The surface this binder covered was a mostly helical face of a bacterial DUF2267 domain-containing protein. A stretch of aliphatic and aromatic side chains ran across it, bordered by polar residues and several glutamates. The binder was a 94-residue minibinder with three helices. All the structures and binding effects described here were computed, and none was measured.

Target sequence: MSSAGLEVFDTTVHKTNQWVNQLAEQLGWEDKHRVFQVLRVTLHTLRDRVPVEEATQLGAQLPILLAGFYYEDWKPAQTPHKERSKEEFLAPIRNYCQEVGLDTDPEPIARQVFRLLSDRIATGEIEEIAAMLPASIRDLWPQAAQV

Starting binder: KKKKKKKEDVLDEELAKAGRRFRKAKKKGGSRSEIREVRAEFLEAFRKVFERDLEEFKEAIKDEEDEEIVAEAETFIKKAEKVFKEVAEALENQ

Backbone model:
Amino acid sequence: MSSAGLEVFDTTVHKTNQWVNQLAEQLGWEDKHRVFQVLRVTLHTLRDRVPVEEATQLGAQLPILLAGFYYEDWKPAQTPHKERSKEEFLAPIRNYCQEVGLDTDPEPIARQVFRLLSDRIATGEIEEIAAMLPASIRDLWPQAAQV
Amino acid sequence: KKKKKKKEDVLDEELAKAGRRFRKAKKKGGSRSEIREVRAEFLEAFRKVFERDLEEFKEAIKDEEDEEIVAEAETFIKKAEKVFKEVAEALENQ
């Protein structure tokens, strides 16, 4: 486990590994560090585009290790970001992919992270988050979450 | 389901309810005292969920004998507590 950048925690932090392993399976990726990083980056761009109280509630439903990274570097006074386009939402994911030389479309990555969230987080919370996003970003969520 | 059962689900539900009340009060332009009250309720609900999850982490590692792993876990616990304080402070300043 290099997810979380914390090899020593791999033997003691089982819940976060369950999330990372599920996302790895959904993406078809073997590199768990990359899986964790795209999860983290996607969560950050989502965190930054919903109201502060919703971003806090989302973080509270994550396994505690993942939650720590979710809240890291957060600037709530700048939340939500004014830019609401899908392209700006995906940019942090695209930038990470480019940085590590991963030639892939960021949109499928975001869809799989949102699928992971929909499987693991309370349905009512997911519906509230999806409803707060612009239609182009809301469309990335599983159809059931878009009521 | 994949979620924790019963008592811990109540804490998650209380946080969600407090969040909706907080958002509603801000959106309607509630008085400063009303917003302060619902913010305090939201922060308290968040504290309870955070403490539950941090205690679960501590329980998961309580019997760990590897001194390096224990030290890393203790460092993470302090980081998590610091993050909670930072989020709570940021919410108070909005």
């Amino acid at each position: 486990m290099s997810s979380a950048g914390l090899e020593v925690f791999d033997t003691t932090v089982h819940k976060t590994n369950q999330w990372v392993n599920q996302l790895a399976e959904q993406l078809g990726w073997e590199d768990k560090h990359r899986v964790f990083q795209v999860l983290r980056v996607t969560l950050h761009t989502l965190r930054d585009r919903v109201p502060v109280e919703e971003a806090t509630q989302l973080g509270a439903q994550l396994p505690i290790l993942l939650a720590g990274f979710y809240y890291e570097d957060w600037k709530p006074a700048q939340t939500p970001h004014k830019e609401r386009s899908k392209e700006e939402f995906l940019a942090p994911i695209r930038n990470y992919c480019q940085e590590v030389g991963l030639d892939t479309d960021p949109e499928p990555i975001a869809r799989q992270v949102f699928r992971l969230l929909s499987d693991r987080i309370a349905t009512g919370e997911i519906e509230e988050i999806a409803a707060m996003l612009p239609a182009s970003i809301r469309d990335l969520w599983p159809q059931a979450a878009q009521v | 389901k994949k979620k924790k059962k019963k008592k811990e689900d109540v804490l998650d539900e209380e946080l969600a309810k407090a969040g909706r009340r907080f958002r509603k009060a801000k959106k309607k332009g509630g008085s400063r005292s009303e917003i302060r009250e619902v913010r305090a309720e939201f922060l308290e609900a968040f504290r309870k969920v955070f403490e539950r999850d941090l205690e679960e982490f501590k329980e998961a590692i309580k019997d760990e004998e590897d001194e390096e792993i224990v030290a890393e876990a203790e460092t993470f616990i302090k980081k998590a507590e610091k993050v909670f304080k930072e989020v709570a402070e940021a919410l108070e300043n909005q």

Each variant was compared with its parent, meaning the best design up to that point.

The first swap was arginine 23 to proline, in the binder's first helix. Arg23 had formed salt bridges with the target's Glu54 and Glu128 and rested against Glu53 and Met132. With proline, the binder was predicted to hold the target less firmly. Pro23 kept only the Glu53 contact, although binder Phe57 picked up target Leu65. Losing a positive charge beside an acidic patch probably hurt, and proline also tends to disrupt helices.

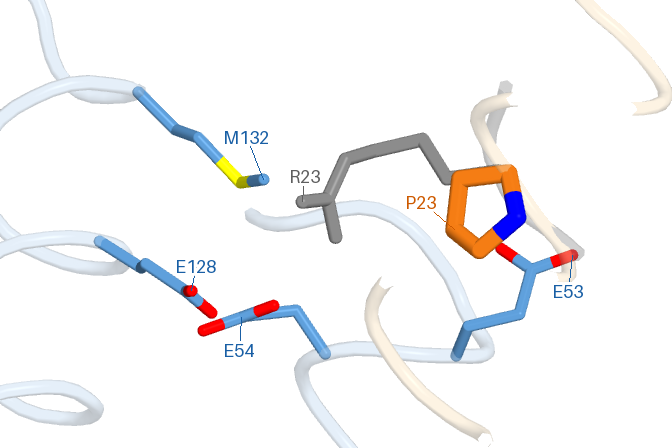
Arginine 23 to proline near target Glu53, Glu54, Glu128 and Met132, with the old side chain in gray, the new one in orange and target residues in blue. The close-ups each come from a single predicted structure, whose polar contacts are dashed; the description keeps to bonds found in a majority of the models.

Next came phenylalanine 46 to tyrosine, in the second helix, where the ring lay against the target's Thr56, Ala60 and Tyr71. Predicted affinity turned out higher, and this variant became the parent. Tyr46 still packed against Thr56 and Ala60, and it now hydrogen-bonded to Tyr71. Elsewhere, binder Gln94 reached target Val52, while the binder's Arg23 lost its salt bridge to Glu128 and its Phe42 left Glu53. The likely benefit was a hydroxyl that found a partner without sacrificing the ring's packing.

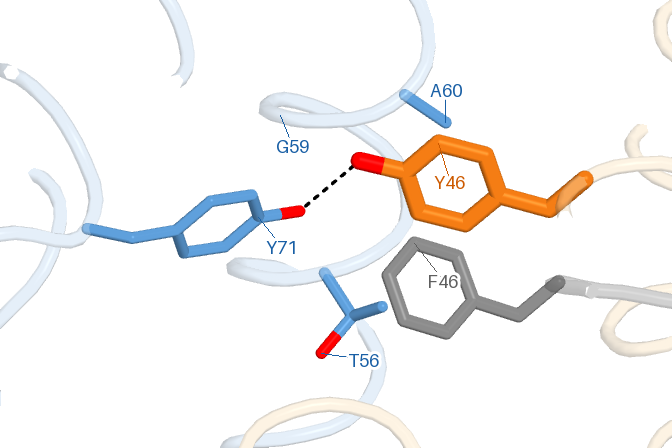
Phenylalanine 46 to tyrosine, with target Thr56, Gly59, Ala60 and Tyr71.

Arginine 23 to isoleucine was then paired with leucine 91 to glutamine. In this parent, Arg23 lay against target Gly124 and formed a salt bridge with Glu125, while Leu91, in the third helix, touched Glu53. The modelled complex seemed far more loosely bound, and the binder had no reliable placement. Removing the arginine's charge may again have mattered, but its effect could not be separated from making position 91 polar.

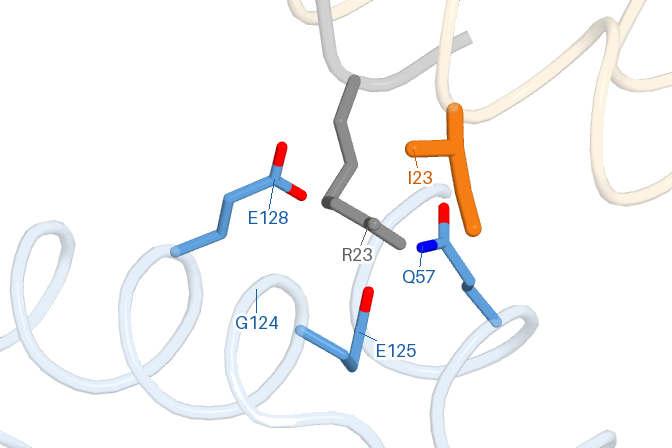
Arginine 23 to isoleucine, with target Gln57, Gly124, Glu125 and Glu128.

Isoleucine 61 to methionine changed a second-helix residue that had no consistent target contact in the parent. The model indicated impaired binding. Methionine made no lasting contact either, so the interface offered no explanation.

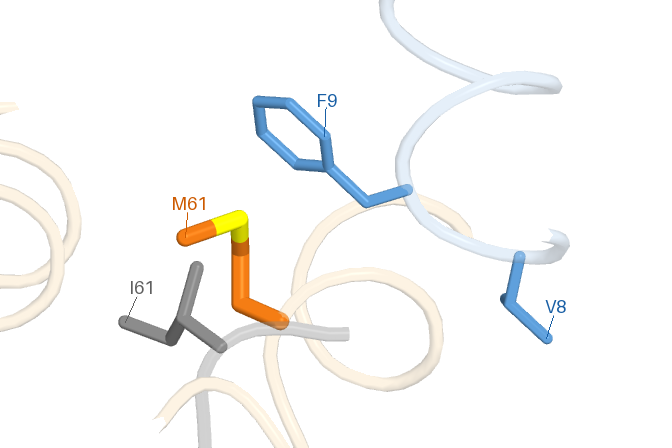
Isoleucine 61 to methionine, with target Val8 and Phe9.

Another variant combined phenylalanine 57 to lysine, aspartate 66 to glutamate and alanine 73 to valine. None of these binder residues touched the target steadily in the parent. The variant was predicted to rank far below the parent as a binder, and it could not be positioned with confidence. Phe57 had contacted target Phe9, Val13 and Ile64 in the starting design, so a charge in those nonpolar surroundings was one possible cause, though no swap was tested alone.

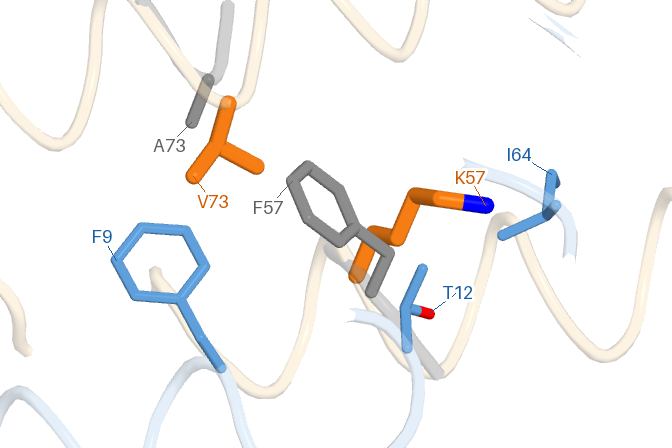
Phenylalanine 57 to lysine and alanine 73 to valine, overlaid on the earlier design's pose, with target Phe9, Thr12 and Ile64.

Phenylalanine 76 to serine replaced a third-helix ring that sat on the target's Ile64 and Leu65. With serine, the binder was expected to hold the target far less firmly. No dependable binding arrangement emerged. A small polar side chain presumably could not cover these two hydrophobic residues as the ring had.

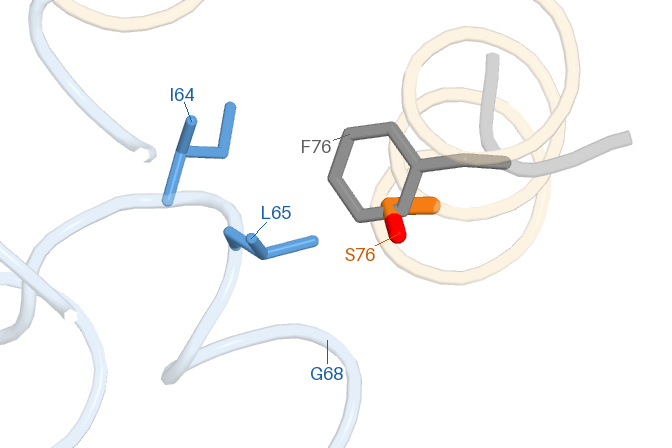
Phenylalanine 76 to serine, with target Ile64, Leu65 and Gly68.

Back in the first helix, phenylalanine 22 to glutamate altered a residue that rested on target Glu53 and Gln57. Computed affinity came out higher, and the swap was carried forward. Glu22 hydrogen-bonded to Gln57, as did its neighbor Arg23, which also packed against Glu128. Binder Ala90 gained a contact with Trp74, while Tyr46 lost its contact with Thr56. The hydrogen bonds apparently suited this polar edge better than a ring did, even though Glu22 sat near the like charge of Glu53.

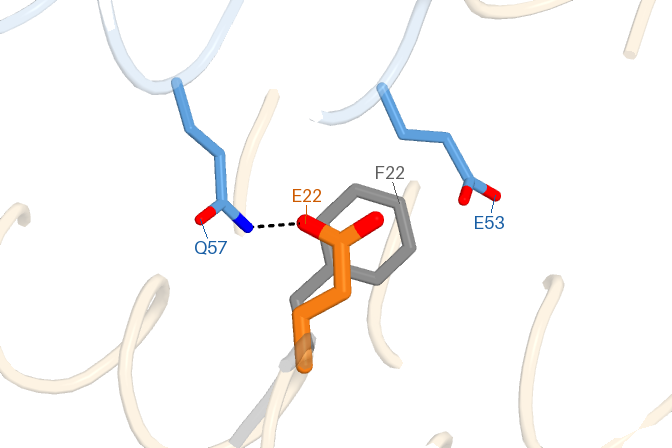
Phenylalanine 22 to glutamate, with target Glu53 and Gln57.

Valine 87 to tyrosine enlarged a third-helix residue that lay against target Thr56 and Tyr71. The predicted complex looked much more loosely bound, with no trustworthy docking position. The helix probably passed too close to the target here to accommodate an aromatic ring.

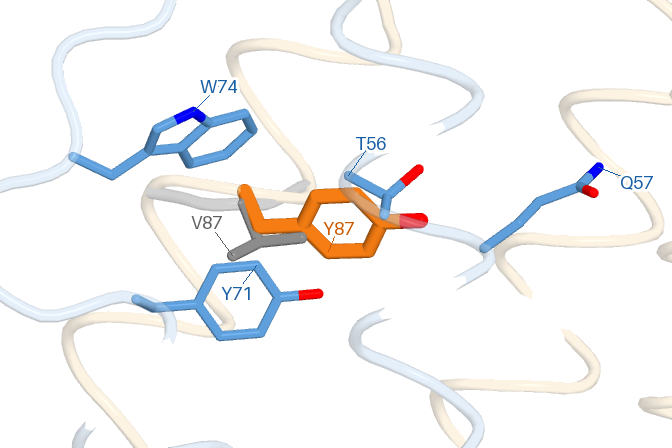
Valine 87 to tyrosine, overlaid on the earlier design's pose, with target Thr56, Gln57, Tyr71 and Trp74.

Phenylalanine 42 to leucine came together with glutamate 59 to threonine, both in the second helix. Phe42 had covered the target's Thr56, Gln57 and Ala60, whereas Glu59 had no regular partner there. The model pointed to severely impaired binding and left the binder's placement uncertain. Losing the broad ring was the more obvious suspect, but the threonine could also have contributed.

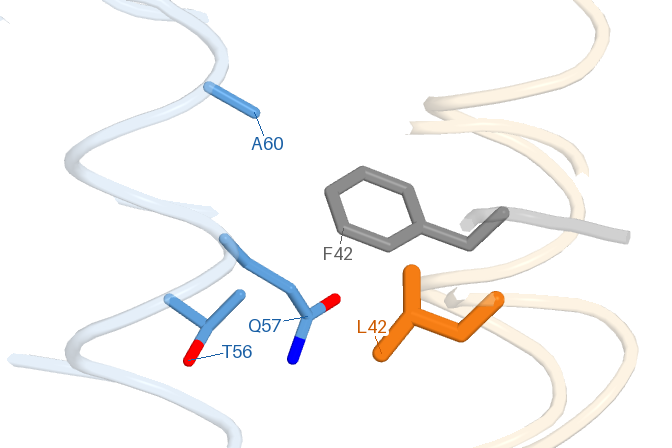
Phenylalanine 42 to leucine, with target Thr56, Gln57 and Ala60.

Alanine 90 to arginine changed a small third-helix residue tucked against target Trp74 and Pro76. By prediction, this binder ranked far below the parent. Arg90 still touched Pro76 but not Trp74, and binder Gln94 lost Val52, although binder Glu72 gained a contact with target Ala4. A long, charged side chain likely fitted poorly where a methyl group had allowed a close approach.

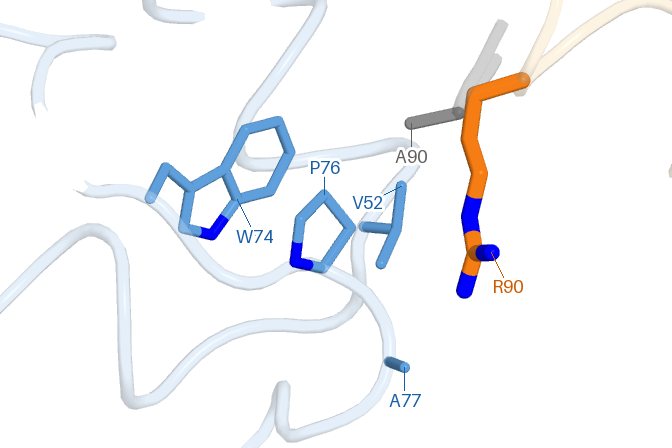
Alanine 90 to arginine, with target Val52, Trp74, Pro76 and Ala77.

Valine 83 to threonine and valine 87 to alanine were tried together. Both valines touched target Tyr71, and Val87 also touched Thr56. With the pair, the binder was predicted to hold the target more firmly, making this the new parent. Thr83 and Ala87 both stayed on Tyr71, and position 87 no longer reached Thr56. Less bulk may have let the helix settle more comfortably, which would fit the earlier tyrosine result, but neither swap could be credited alone.

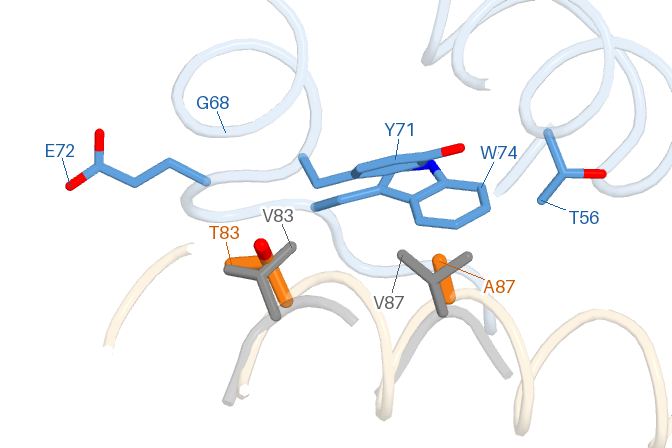
Valine 87 to alanine and valine 83 to threonine, with target Thr56, Gly68, Tyr71, Glu72 and Trp74.

Aspartate 53 to threonine was combined with alanine 60 to arginine in the binder's second helix. Asp53 had leaned on target Ile64, and binder Ala60 only grazed target Thr12. Predicted affinity turned out far lower, and the model settled on no convincing pose. The arginine may have crowded the target near Thr12, or the threonine may have disturbed packing at Ile64.

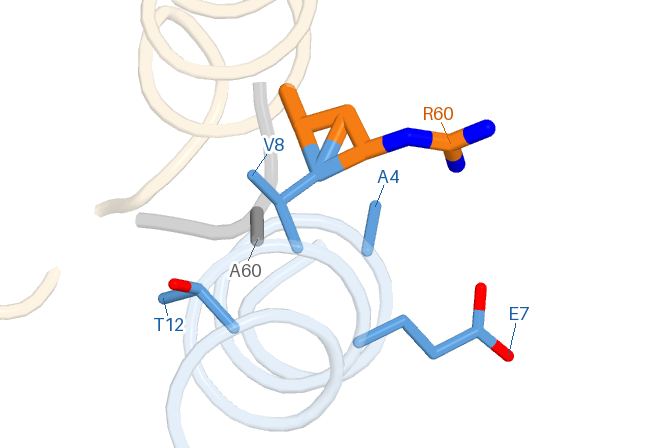
Alanine 60 to arginine, with target Ala4, Glu7, Val8 and Thr12.

Phenylalanine 50 to leucine changed another second-helix residue resting on target Ile64. The computed complex appeared far more loosely bound. Leu50 still touched Ile64, but binder Phe76 lost its contacts with Ile64 and Gly68. New contacts from binder Phe57 to Leu65 and from Ala87 to Thr56 evidently did not compensate. The ring at 50 may have braced the neighboring aromatic residues, a job that a smaller hydrophobic side chain could not do.

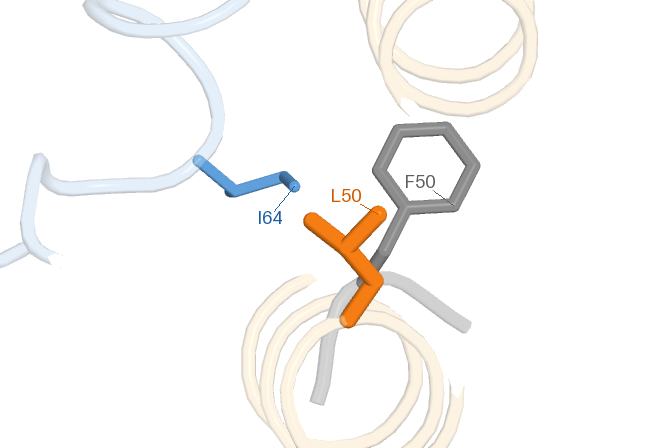
Phenylalanine 50 to leucine, with target Ile64.

Lysine 4 to asparagine fell in the binder's N-terminal tail, which made no steady target contact at that position. The model showed essentially unaltered binding, and the parent was retained. Asn4 also stayed clear of the target, which probably explained the indifference.

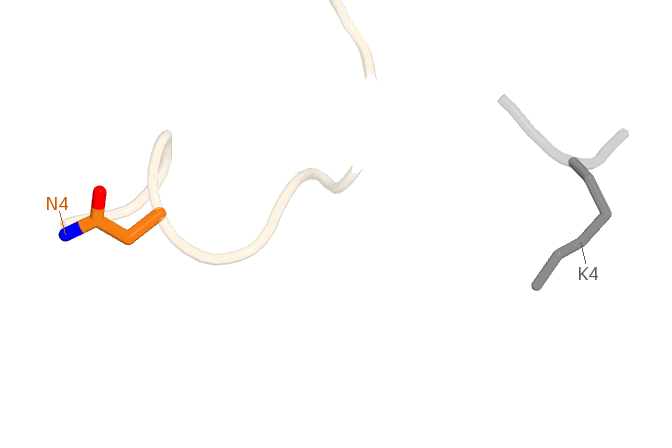
Lysine 4 to asparagine, with the old binder overlaid on the new pose and no target residue near enough to draw.

Glutamate 22 to aspartate, arginine 23 to phenylalanine and phenylalanine 57 to aspartate made up the next variant. Glu22 and Arg23 had hydrogen-bonded to target Gln57, and Arg23 also touched Gly124 and formed a salt bridge with Glu125. Phe57 in this parent lay on target Phe9, Thr12 and Val13. The variant was expected to rank far below the parent, and its position on the target was unresolved. It shortened one hydrogen-bonding side chain, removed a positive charge and put an acid on a largely nonpolar patch, any of which could have been costly.

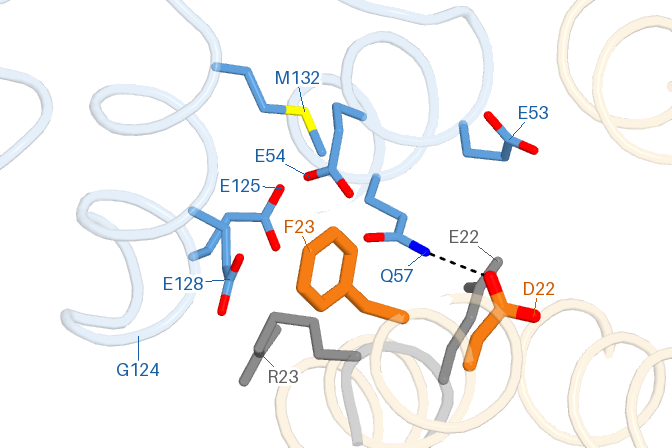
Arginine 23 to phenylalanine and glutamate 22 to aspartate, with target Glu53, Glu54, Gln57, Glu125 and Glu128 among the residues drawn.

Lysine 3 to leucine, alanine 16 to leucine and isoleucine 61 to valine were then introduced together. Of the old residues, only Ile61 had a steady contact, with target Thr12. The binder was predicted to grip the target more firmly, and all three swaps were kept. Leu16 now packed against target Gln61, Val61 only brushed Thr12, and Leu3 had no lasting partner. Binder Lys27 gained a salt bridge to Glu128, while Phe76 lost Gly68. The added packing from Leu16 was a plausible reason, though it was never isolated.

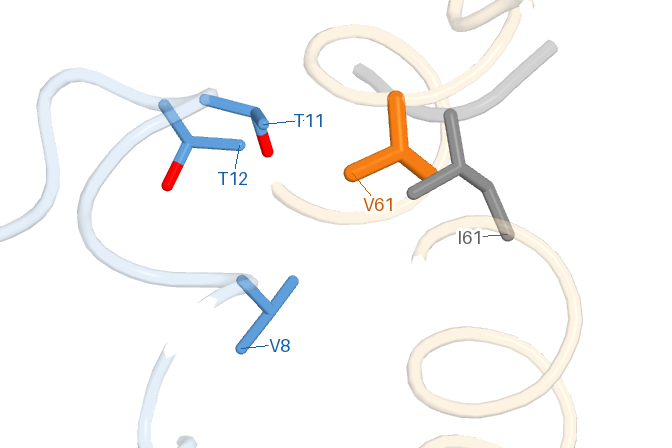
Isoleucine 61 to valine, with target Val8, Thr11 and Thr12.

Lysine 1 to glutamine, alanine 73 to glycine and glutamate 86 to aspartate changed binder positions without consistent target contacts. Predicted affinity was about unchanged, so the parent stayed. Gly73 came just within reach of target Phe9, and Phe76 regained Gly68, while Gln1 and Asp86 remained uninvolved. These marginal changes apparently counted for little overall.

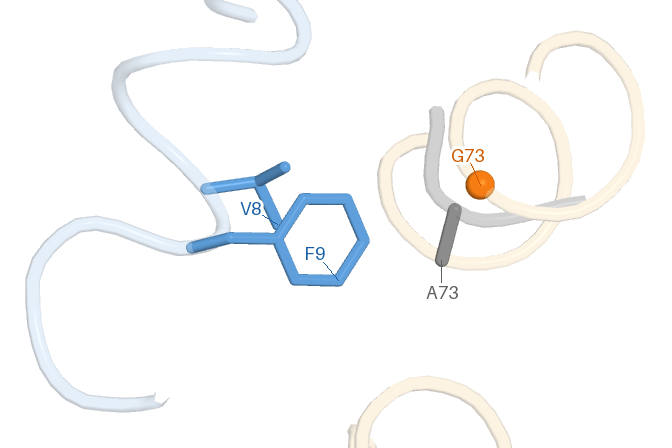
Alanine 73 to glycine, with target Val8 and Phe9.

The best design overall was therefore the one carrying Leu3, Leu16, Glu22, Tyr46, Val61, Thr83 and Ala87. It was predicted to bind far better than the starting design, and its interface was modelled with confidence.

Final binder: KKLKKKKEDVLDEELLKAGRRERKAKKKGGSRSEIREVRAEFLEAYRKVFERDLEEFKEAVKDEEDEEIVAEAETFIKKAEKTFKEAAEALENQ

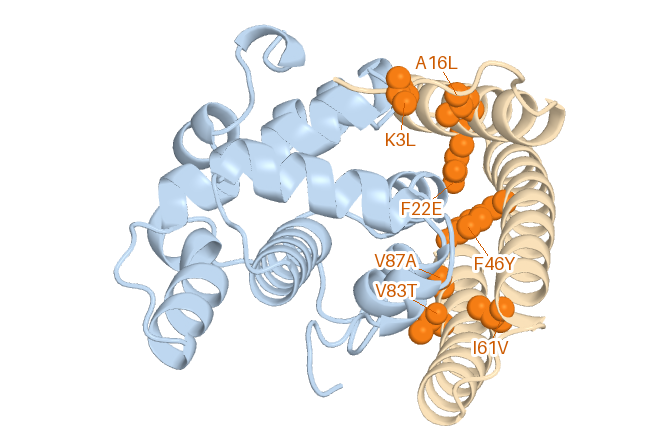
The final complex, with the target in pale blue, the binder in pale orange and side chains that differ from the start as orange spheres.

For this target, the predictions favored aromatic side chains at the center of the interface. Binder Phe50 and Phe76 covered target Ile64, with Phe76 also reaching Leu65. Phe42 lay across Thr56, Gln57 and Ala60, and Tyr46 combined packing on Ala60 with a hydrogen bond to Tyr71. Along the third helix they favored small residues, with Thr83 and Ala87 against Tyr71 and Ala90 against Trp74 and Pro76. At the polar edge, the preferred design offered Glu22 and Arg23 as hydrogen-bond partners for Gln57, placed Leu16 on Gln61, and met the target's Glu53, Glu125 and Glu128 with lysines and arginines.

The predictions argued against shrinking the central rings, adding bulk at binder position 87 or 90, or replacing Arg23. Charge at binder position 57 also looked unfavorable, although that evidence, like the evidence for Phe42, came only from combined swaps.